# Reading a minibinder interface on a halobacterial SUI1 homolog

The target is the protein translation factor SUI1 homolog from Halobacteria. The binding site is mostly strands and loops, with part of a helix alongside.

Target sequence: MAKDDFNSITGLPEELGIDEDLGRTEQRLRVRIEKRRYDKPVTIVEGFDTDSVDLKELASELKRKMATGGTIQDEAIELQGNHRERVGEVLREKGYAIE

Starting minibinder, 94 residues: SNNYKEYDQFNYDKKNNIITIYKIIEDKKTGKITVYHTRYKGSSAEPAWDLLDSGEVEELSLKEAYEELKKAYEYGEGYSSIDEEILDKIKEKQ

Folding the sequences together gives this model.
Amino acid sequence: MAKDDFNSITGLPEELGIDEDLGRTEQRLRVRIEKRRYDKPVTIVEGFDTDSVDLKELASELKRKMATGGTIQDEAIELQGNHRERVGEVLREKGYAIE
Amino acid sequence: SNNYKEYDQFNYDKKNNIITIYKIIEDKKTGKITVYHTRYKGSSAEPAWDLLDSGEVEELSLKEAYEELKKAYEYGEGYSSIDEEILDKIKEKQ
Repeated sequence: MAKDDFNSITGLPEELGIDEDLGRTEQRLRVRIEKRRYDKPVTIVEGFDTDSVDLKELASELKRKMATGGTIQDEAIELQGNHRERVGEVLREKGYAIE
Repeated sequence: SNNYKEYDQFNYDKKNNIITIYKIIEDKKTGKITVYHTRYKGSSAEPAWDLLDSGEVEELSLKEAYEELKKAYEYGEGYSSIDEEILDKIKEKQ
């Protein structure tokens, strides 16, 4: 039996009271191309922790930067066309790890 | 709950130098589809997106939407990013 209640962490210098959520620090995203009807490419961005990422806002930014259409499907961002390289660059600039 | 799905579709008509952005909203509970568009004369995408985001849009009938999106999908000059799945759904409901 282990009981460490006597050593309360409250008020100690090492409290974990960081105000900012670190939710996006090391999400491992995947960017892949899926071929759809008539062999048309779709760029799929997946692997999000949706509790820490606002997918609507990110998808809107990507659609703007790629000047393309898209939607959110099954917690992944879908962008029409082959944007794998440029999307990867944008996501890395925002601090995501790309697998 | 999350009852709506949104699709943004983009078309640049190089011949006429017009950007059209379509916002398509699908009510997943009823299957109802509503289509809006905004048109911008120019080749710079950011002003066109600004118009859409500000609500400077017109609603299309489903027949008009299908005809426009189909042409945008097939257009040979310029750039078009049309989702075939939503195009098919609009066709079924027009």

On the target, the helix supplies K63 and R64, and a loop through A67 and T68 leads into the strand from G69 to Q73. The site also includes E78 to G81 and a largely basic stretch around R36, R37, Y38 and K40.

All structures and outcomes here come from computational predictions assessed at the interface, not from measurements. Each mutant is compared with the parent, meaning the best design so far. Mutations are always on the binder, and target residues are labelled as such.

## The first strand and the helix beside it

The model suggests that D8M+E46S+I82L+D83A leaves affinity far lower than before. In the parent, binder D8 pairs its backbone with target G70 and forms a salt bridge with target K63, while binder E46 bridges to target R64. Methionine and serine cannot replace those charges. The loop residues I82 and D83 both lie by target Q80. The mutant has no reliable placement on the target, so the missing salt bridges are only a likely explanation.

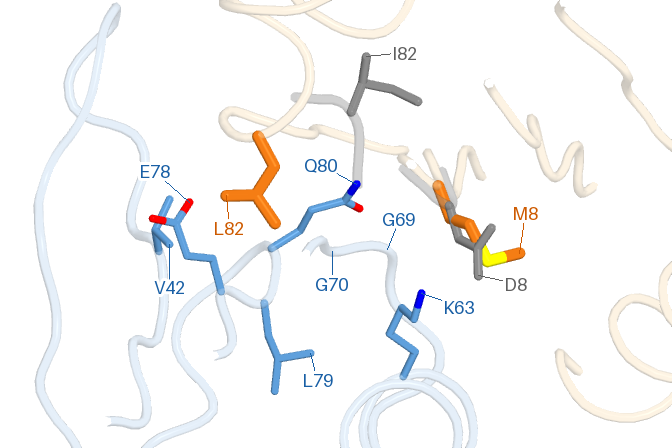
D8M and I82L near target K63, G70 and Q80, with old side chains in gray, new ones in orange and target residues in blue. Only one of the repeated predictions is pictured each time, with dashes for its possible hydrogen bonds; a bond that most other predictions lack is treated as absent in the text.

With the parent as the baseline, E6T+D8L+D53Y+Y79S sharply lowers predicted affinity, and no dependable complex emerges. The acid facing target K63 is gone again, this time along with the salt bridge from binder D53 to target R64. Serine is also much shorter than binder Y79, which rests against target T68 and hydrogen bonds to it. Binder E6 meets target T71 through its backbone, a bond that threonine could in principle keep.

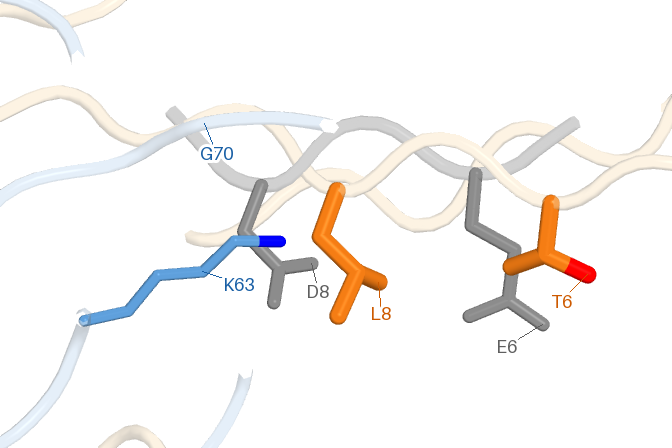
D8L and E6T, shown with target K63 and G70.

Benchmarked against the parent, F10P+A45Y+I82L+D83T ranks lower for predicted binding. Proline lies against target T68 and G69, where phenylalanine covered A67 and T68, and the new tyrosine takes up contact with target A67. In the binder's loop, L82 makes no lasting contact and T83 only grazes target Q80. The binder shifts, and its Y79 and S81 lose their hydrogen bonds to target T68. Proline has no backbone NH and fits strands poorly, which may contribute.

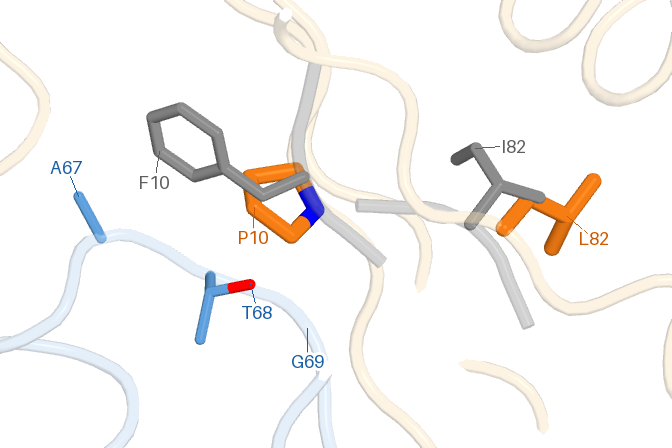
F10P and I82L, shown with target A67, T68 and G69.

For D50G alone, the model predicts severely impaired binding, with no trustworthy bound arrangement. D50 sits in the binder's first helix and joins E46 and D53 in pairing with target R64. Those neighbours apparently cannot cover for it. Glycine both removes the carboxylate and tends to destabilize a helix, so the cost could come from charge, structure or both.

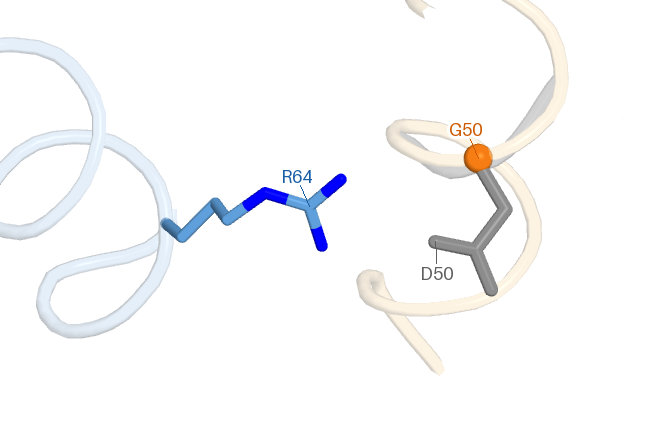
D50G and target R64, with the mutant superimposed on the parent's pose.

## The loop and its neighbours around target T68

The model suggests that S81D leaves affinity much lower than before. This serine in the binder's loop tucks against target T68 and Q80, hydrogen bonding to T68 and to the backbone of target G69. Aspartate is larger and charged, and its side chain cannot donate a hydrogen bond as a hydroxyl does. That mismatch plausibly explains why the model finds no convincing way to dock the mutant.

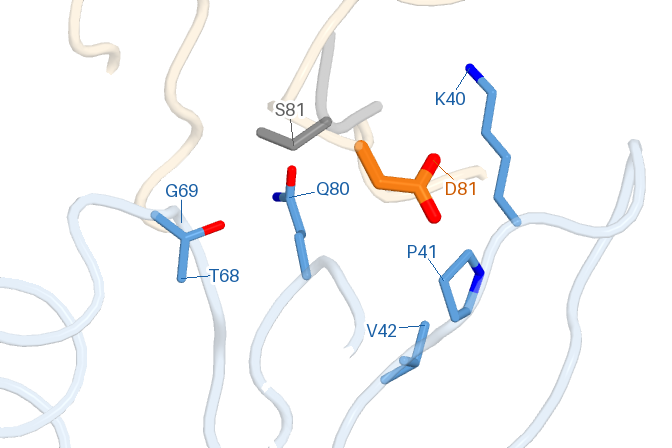
S81D among target K40, P41, V42, T68, G69 and Q80.

Relative to the parent, E6D+F10M+E46I+D88S greatly lowers predicted affinity. It removes acids on separate sides of the site: binder E46 pairs with target R64, and binder D88, in the third helix, pairs with target R37. It also trades the ring lying on target A67 and T68 for a flexible chain and puts aspartate, a poor strand former, at position 6. The modelled complex is too uncertain to say which matters most.

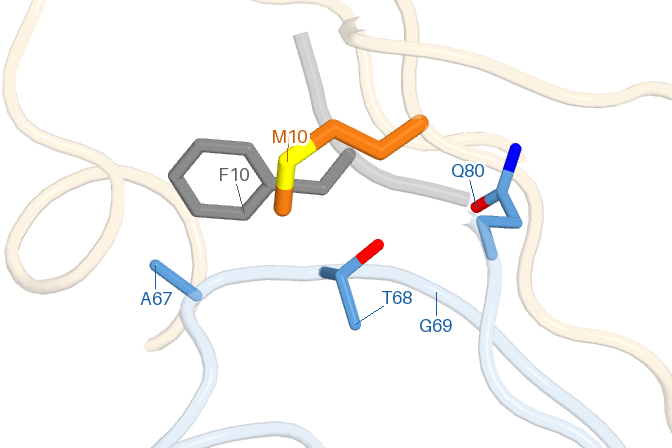
F10M beside target A67, T68, G69 and Q80.

Set against the parent, E6D+E46G+D53N+S81D ranks far lower for predicted binding and has no reliable pose. S81D is already very costly by itself, so it could account for the result. The mutant also strips charge from around target R64, since glycine has no side chain and asparagine is neutral. We therefore learn little about E6D.

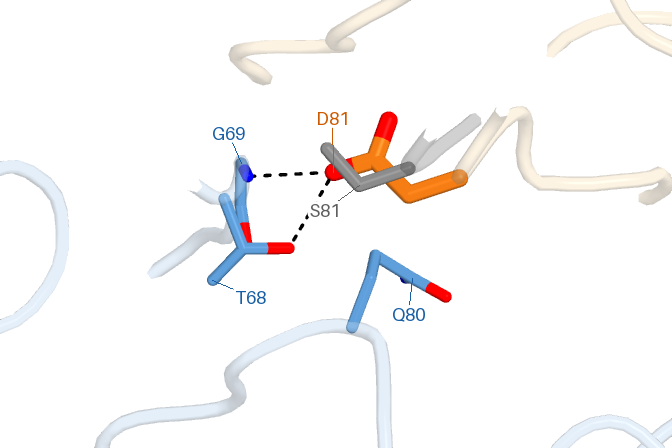
S81D with target T68, G69 and Q80.

The prediction for Q9T+F10L+E46Q+I82L is impaired binding. Binder T9 gains a hydrogen bond to target Q80, but L10 only brushes the target loop that phenylalanine packed against, and Q46 loses hold of target R64. Position 82 stays marginal. Elsewhere, new contacts form with target Y38, R36 and Q80, while binder Y79 and S81 lose their hydrogen bonds to target T68. The gains apparently do not pay for the losses.

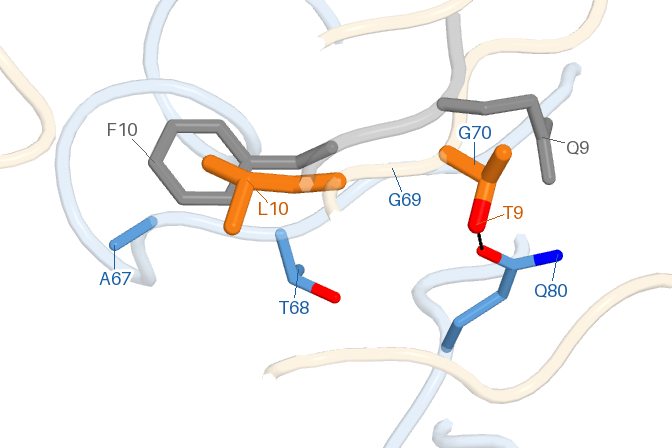
F10L and Q9T near target A67, T68, G69, G70 and Q80.

## Facing the target's helix and strands

The model suggests that K5M+E6S+D50S+D83A leaves affinity far below the parent's. Methionine cannot reproduce the hydrogen bond from binder K5 to target Q73, and serine gives up the D50 salt bridge to target R64. D83A removes a negative charge near target E78, which might seem helpful, yet the mutant cannot be placed with confidence. The result fits a need for D50 without isolating it.

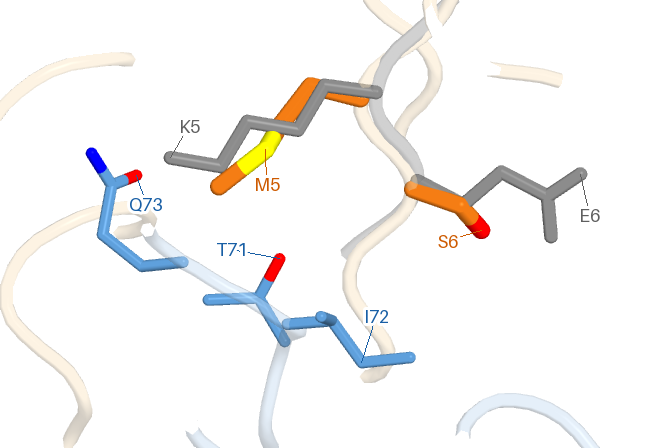
E6S and K5M by target T71, I72 and Q73, with the mutant overlaid on the parent's pose.

With the parent as the baseline, W49Y greatly raises predicted affinity. Tryptophan in the binder's first helix lies against target K63 and R64, whose long side chains offer a good surface for an aromatic ring. Tyrosine keeps that packing and adds a hydrogen bond to the backbone of target T68. Its hydroxyl probably anchors the helix more precisely, outweighing the loss of packing between binder S81 and target T68. This mutant becomes the parent.

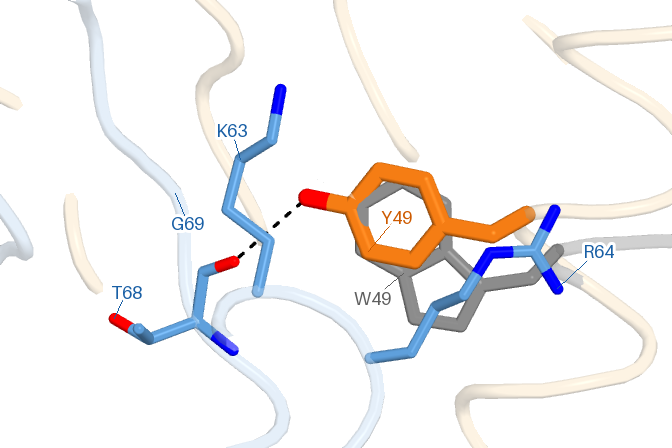
W49Y with target K63, R64, T68 and G69.

Benchmarked against this parent, K5L+N11G+L51I+S81D ranks lower for predicted binding. Leucine at position 5 loses the hydrogen bond to target Q73 and only skims target I72. Binder D81 keeps none of serine's contacts with target T68, G69 and Q80, and the binder moves. Positions 11 and 51 have no stable target contact before or after, so any effect there is probably indirect. Its earlier result makes S81D the main suspect.

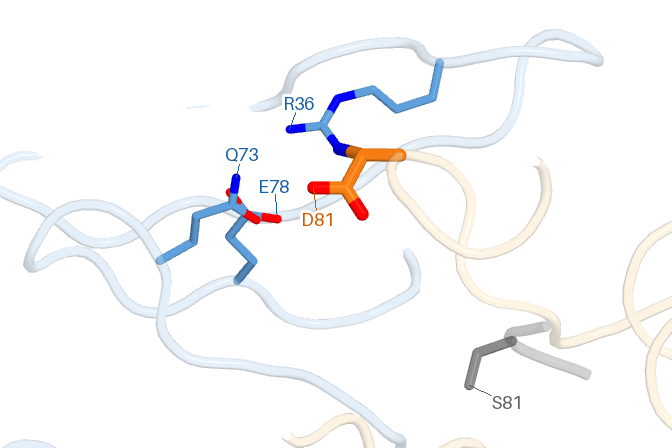
S81D with target R36, Q73 and E78, the parent binder being overlaid on the mutant's pose.

For Y7L+Q9R+K71E+E77G, the model predicts strongly impaired binding. Binder L7 still sits against target T71, R9 reaches target Q80, and positions 71 and 77 stay off the interface. New hydrogen bonds form to target G70 and Q80, but binder Y73 leaves target K40 and binder S81 loses its hydrogen bond to target T68. These exchanges do not clearly explain so large a drop.

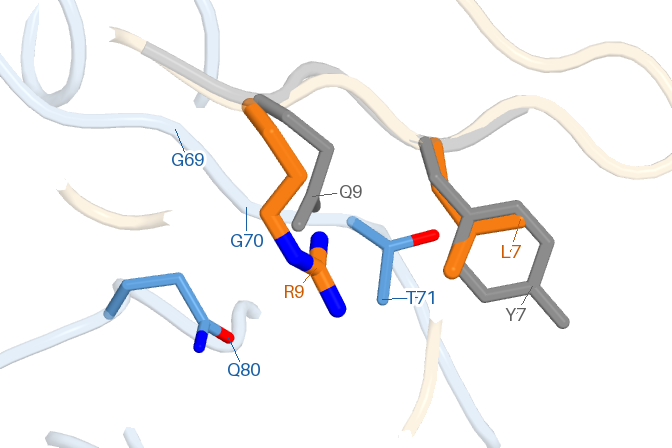
Y7L and Q9R alongside target G69, G70, T71 and Q80.

The model suggests that D83L leaves affinity about where it was. In this parent the loop aspartate hardly reaches target Q80, and leucine makes no persistent contact. The binder resettles: its Y7 meets target G70, Y79 replaces Y73 against target K40, and E84 bridges to target R37. Meanwhile binder S81 loses its hydrogen bond to target T68 and its packing on target Q80. These changes may roughly cancel, and D83 stays.

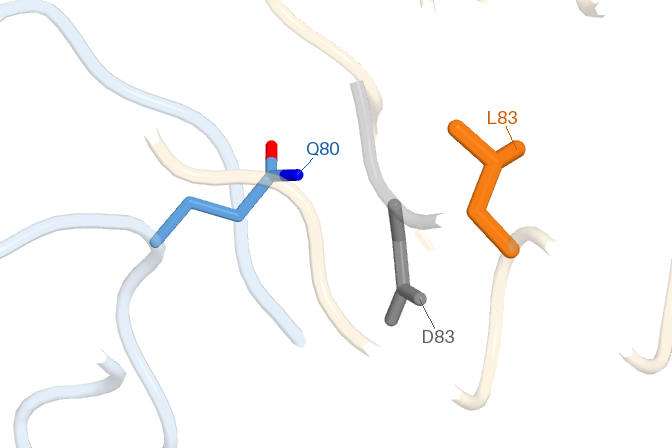
D83L next to target Q80.

## Along the first strand and into the scaffold

Compared with the parent, K5H raises predicted affinity. Lysine hydrogen bonds to target Q73, whereas histidine bonds to target T71 and the backbone of target I72. The imidazole ring is shorter and less flexible than lysine and can both donate and accept hydrogen bonds, which may suit a position so close to the target's strand. K5H is carried forward with W49Y.

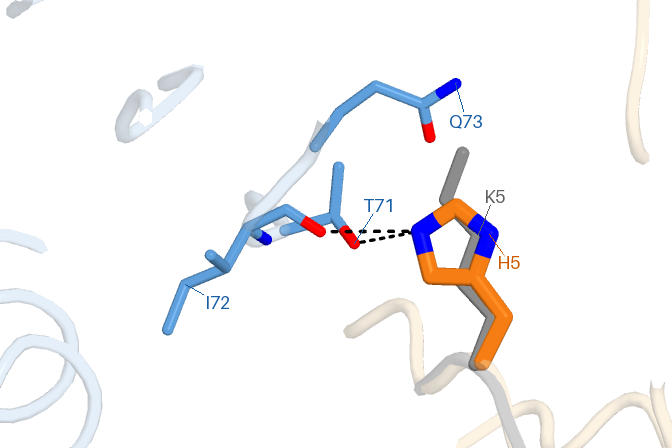
K5H beside target T71, I72 and Q73.

Benchmarked against the updated parent, E6L ranks far lower for predicted binding. The backbone hydrogen bond to target T71 is present before and after, so the contacts do not explain this. Glutamate might provide longer-range attraction to the site's basic residues or support the binder's own fold. Either way, a residue that touches the target through its backbone is not necessarily free to change.

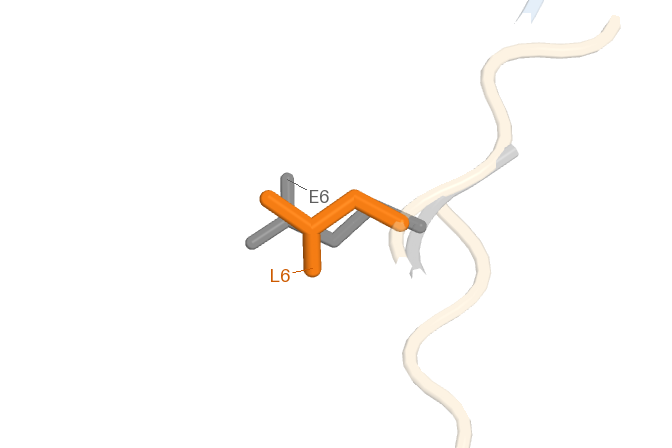
E6L, with no target residue near enough to be drawn.

The prediction for Y7V+F10L+E46D+E77G is improved binding. Valine, which favors strands, keeps the packing on target T71. Binder L10 gives up target A67 but stays against T68, and its backbone now hydrogen bonds to target Q80. Binder D46 packs less on target R64 yet retains the salt bridge and backbone hydrogen bond, while G77 remains off the interface.

The binder also shifts, bringing its E74 onto target Y38 and its S80 onto target K40, at the cost of packing from D8 on target K63 and from S81 on target Q80. No single mutation can take the credit, and F10L and E77G each appear earlier in mutants that fare worse. The whole set is carried forward.

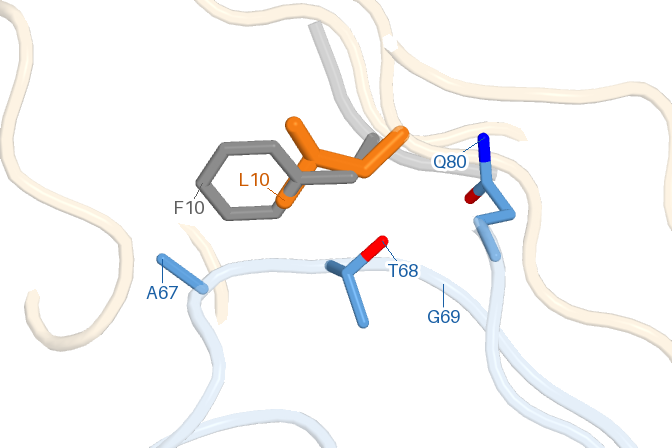
F10L with target A67, T68, G69 and Q80.

The model suggests that T34S leaves affinity essentially unchanged. This position is in the binder's third strand, and neither residue makes a lasting contact with the target. That fits a conservative change away from the interface, and the parent keeps T34.

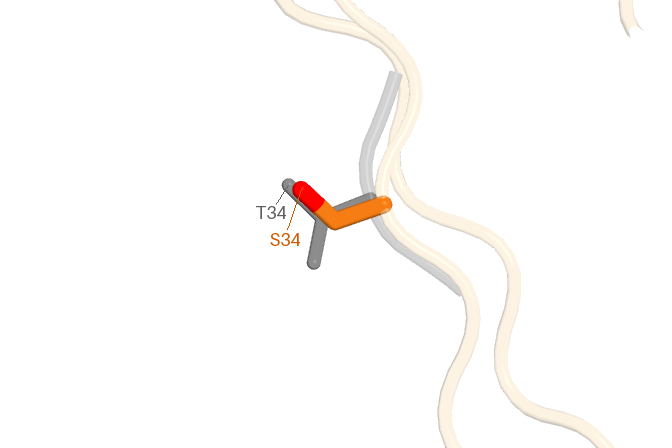
T34S, with no target residue close enough to show.

## The interface as a whole

The best design carries K5H+Y7V+F10L+E46D+W49Y+E77G. Its predicted binding is far better than the starting design's, and its interface is modelled with confidence.

Final sequence: SNNYHEVDQLNYDKKNNIITIYKIIEDKKTGKITVYHTRYKGSSADPAYDLLDSGEVEELSLKEAYEELKKAYEYGGGYSSIDEEILDKIKEKQ

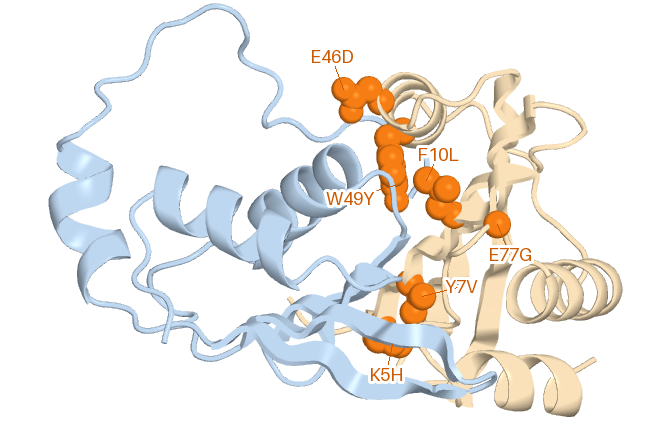
The final complex, with the target in pale blue, the binder in pale orange and side chains that differ from the start as orange spheres.

At the target's helix, the predictions favor acids surrounding an aromatic ring. Binder D8 pairs with target K63, and D46, D50 and D53 gather around target R64. Tyrosine at binder position 49 gives the largest gain from a single mutation, packing on both basic residues while bonding to the backbone of target T68.

Along the target's strand, they favor backbone hydrogen bonds from binder E6 and D8, with histidine at position 5, which in the final complex packs on target T71 and bonds to target Q73. Positions 7 and 10 suit hydrophobic side chains against target T71 and T68, and in the final combination these need not be aromatic.

Over the rest of the site, binder Y73 and E74 meet target Y38, Y79 and S80 meet target K40, and E84 and D88 engage target R37. Binder I82, marginal at the start, ends up nestled among target V42, G70, T71 and E78 to Q80, though no mutant tests it alone.

The clearest things to avoid are glycine at binder position 50, leucine at 6 and aspartate at 81, although S81 has no steady contact in the final pose. More broadly, every mutant that neutralizes an acid facing target K63 or R64 is predicted to bind worse, so the predictions favor keeping those charges while refining the hydrogen bonds around them.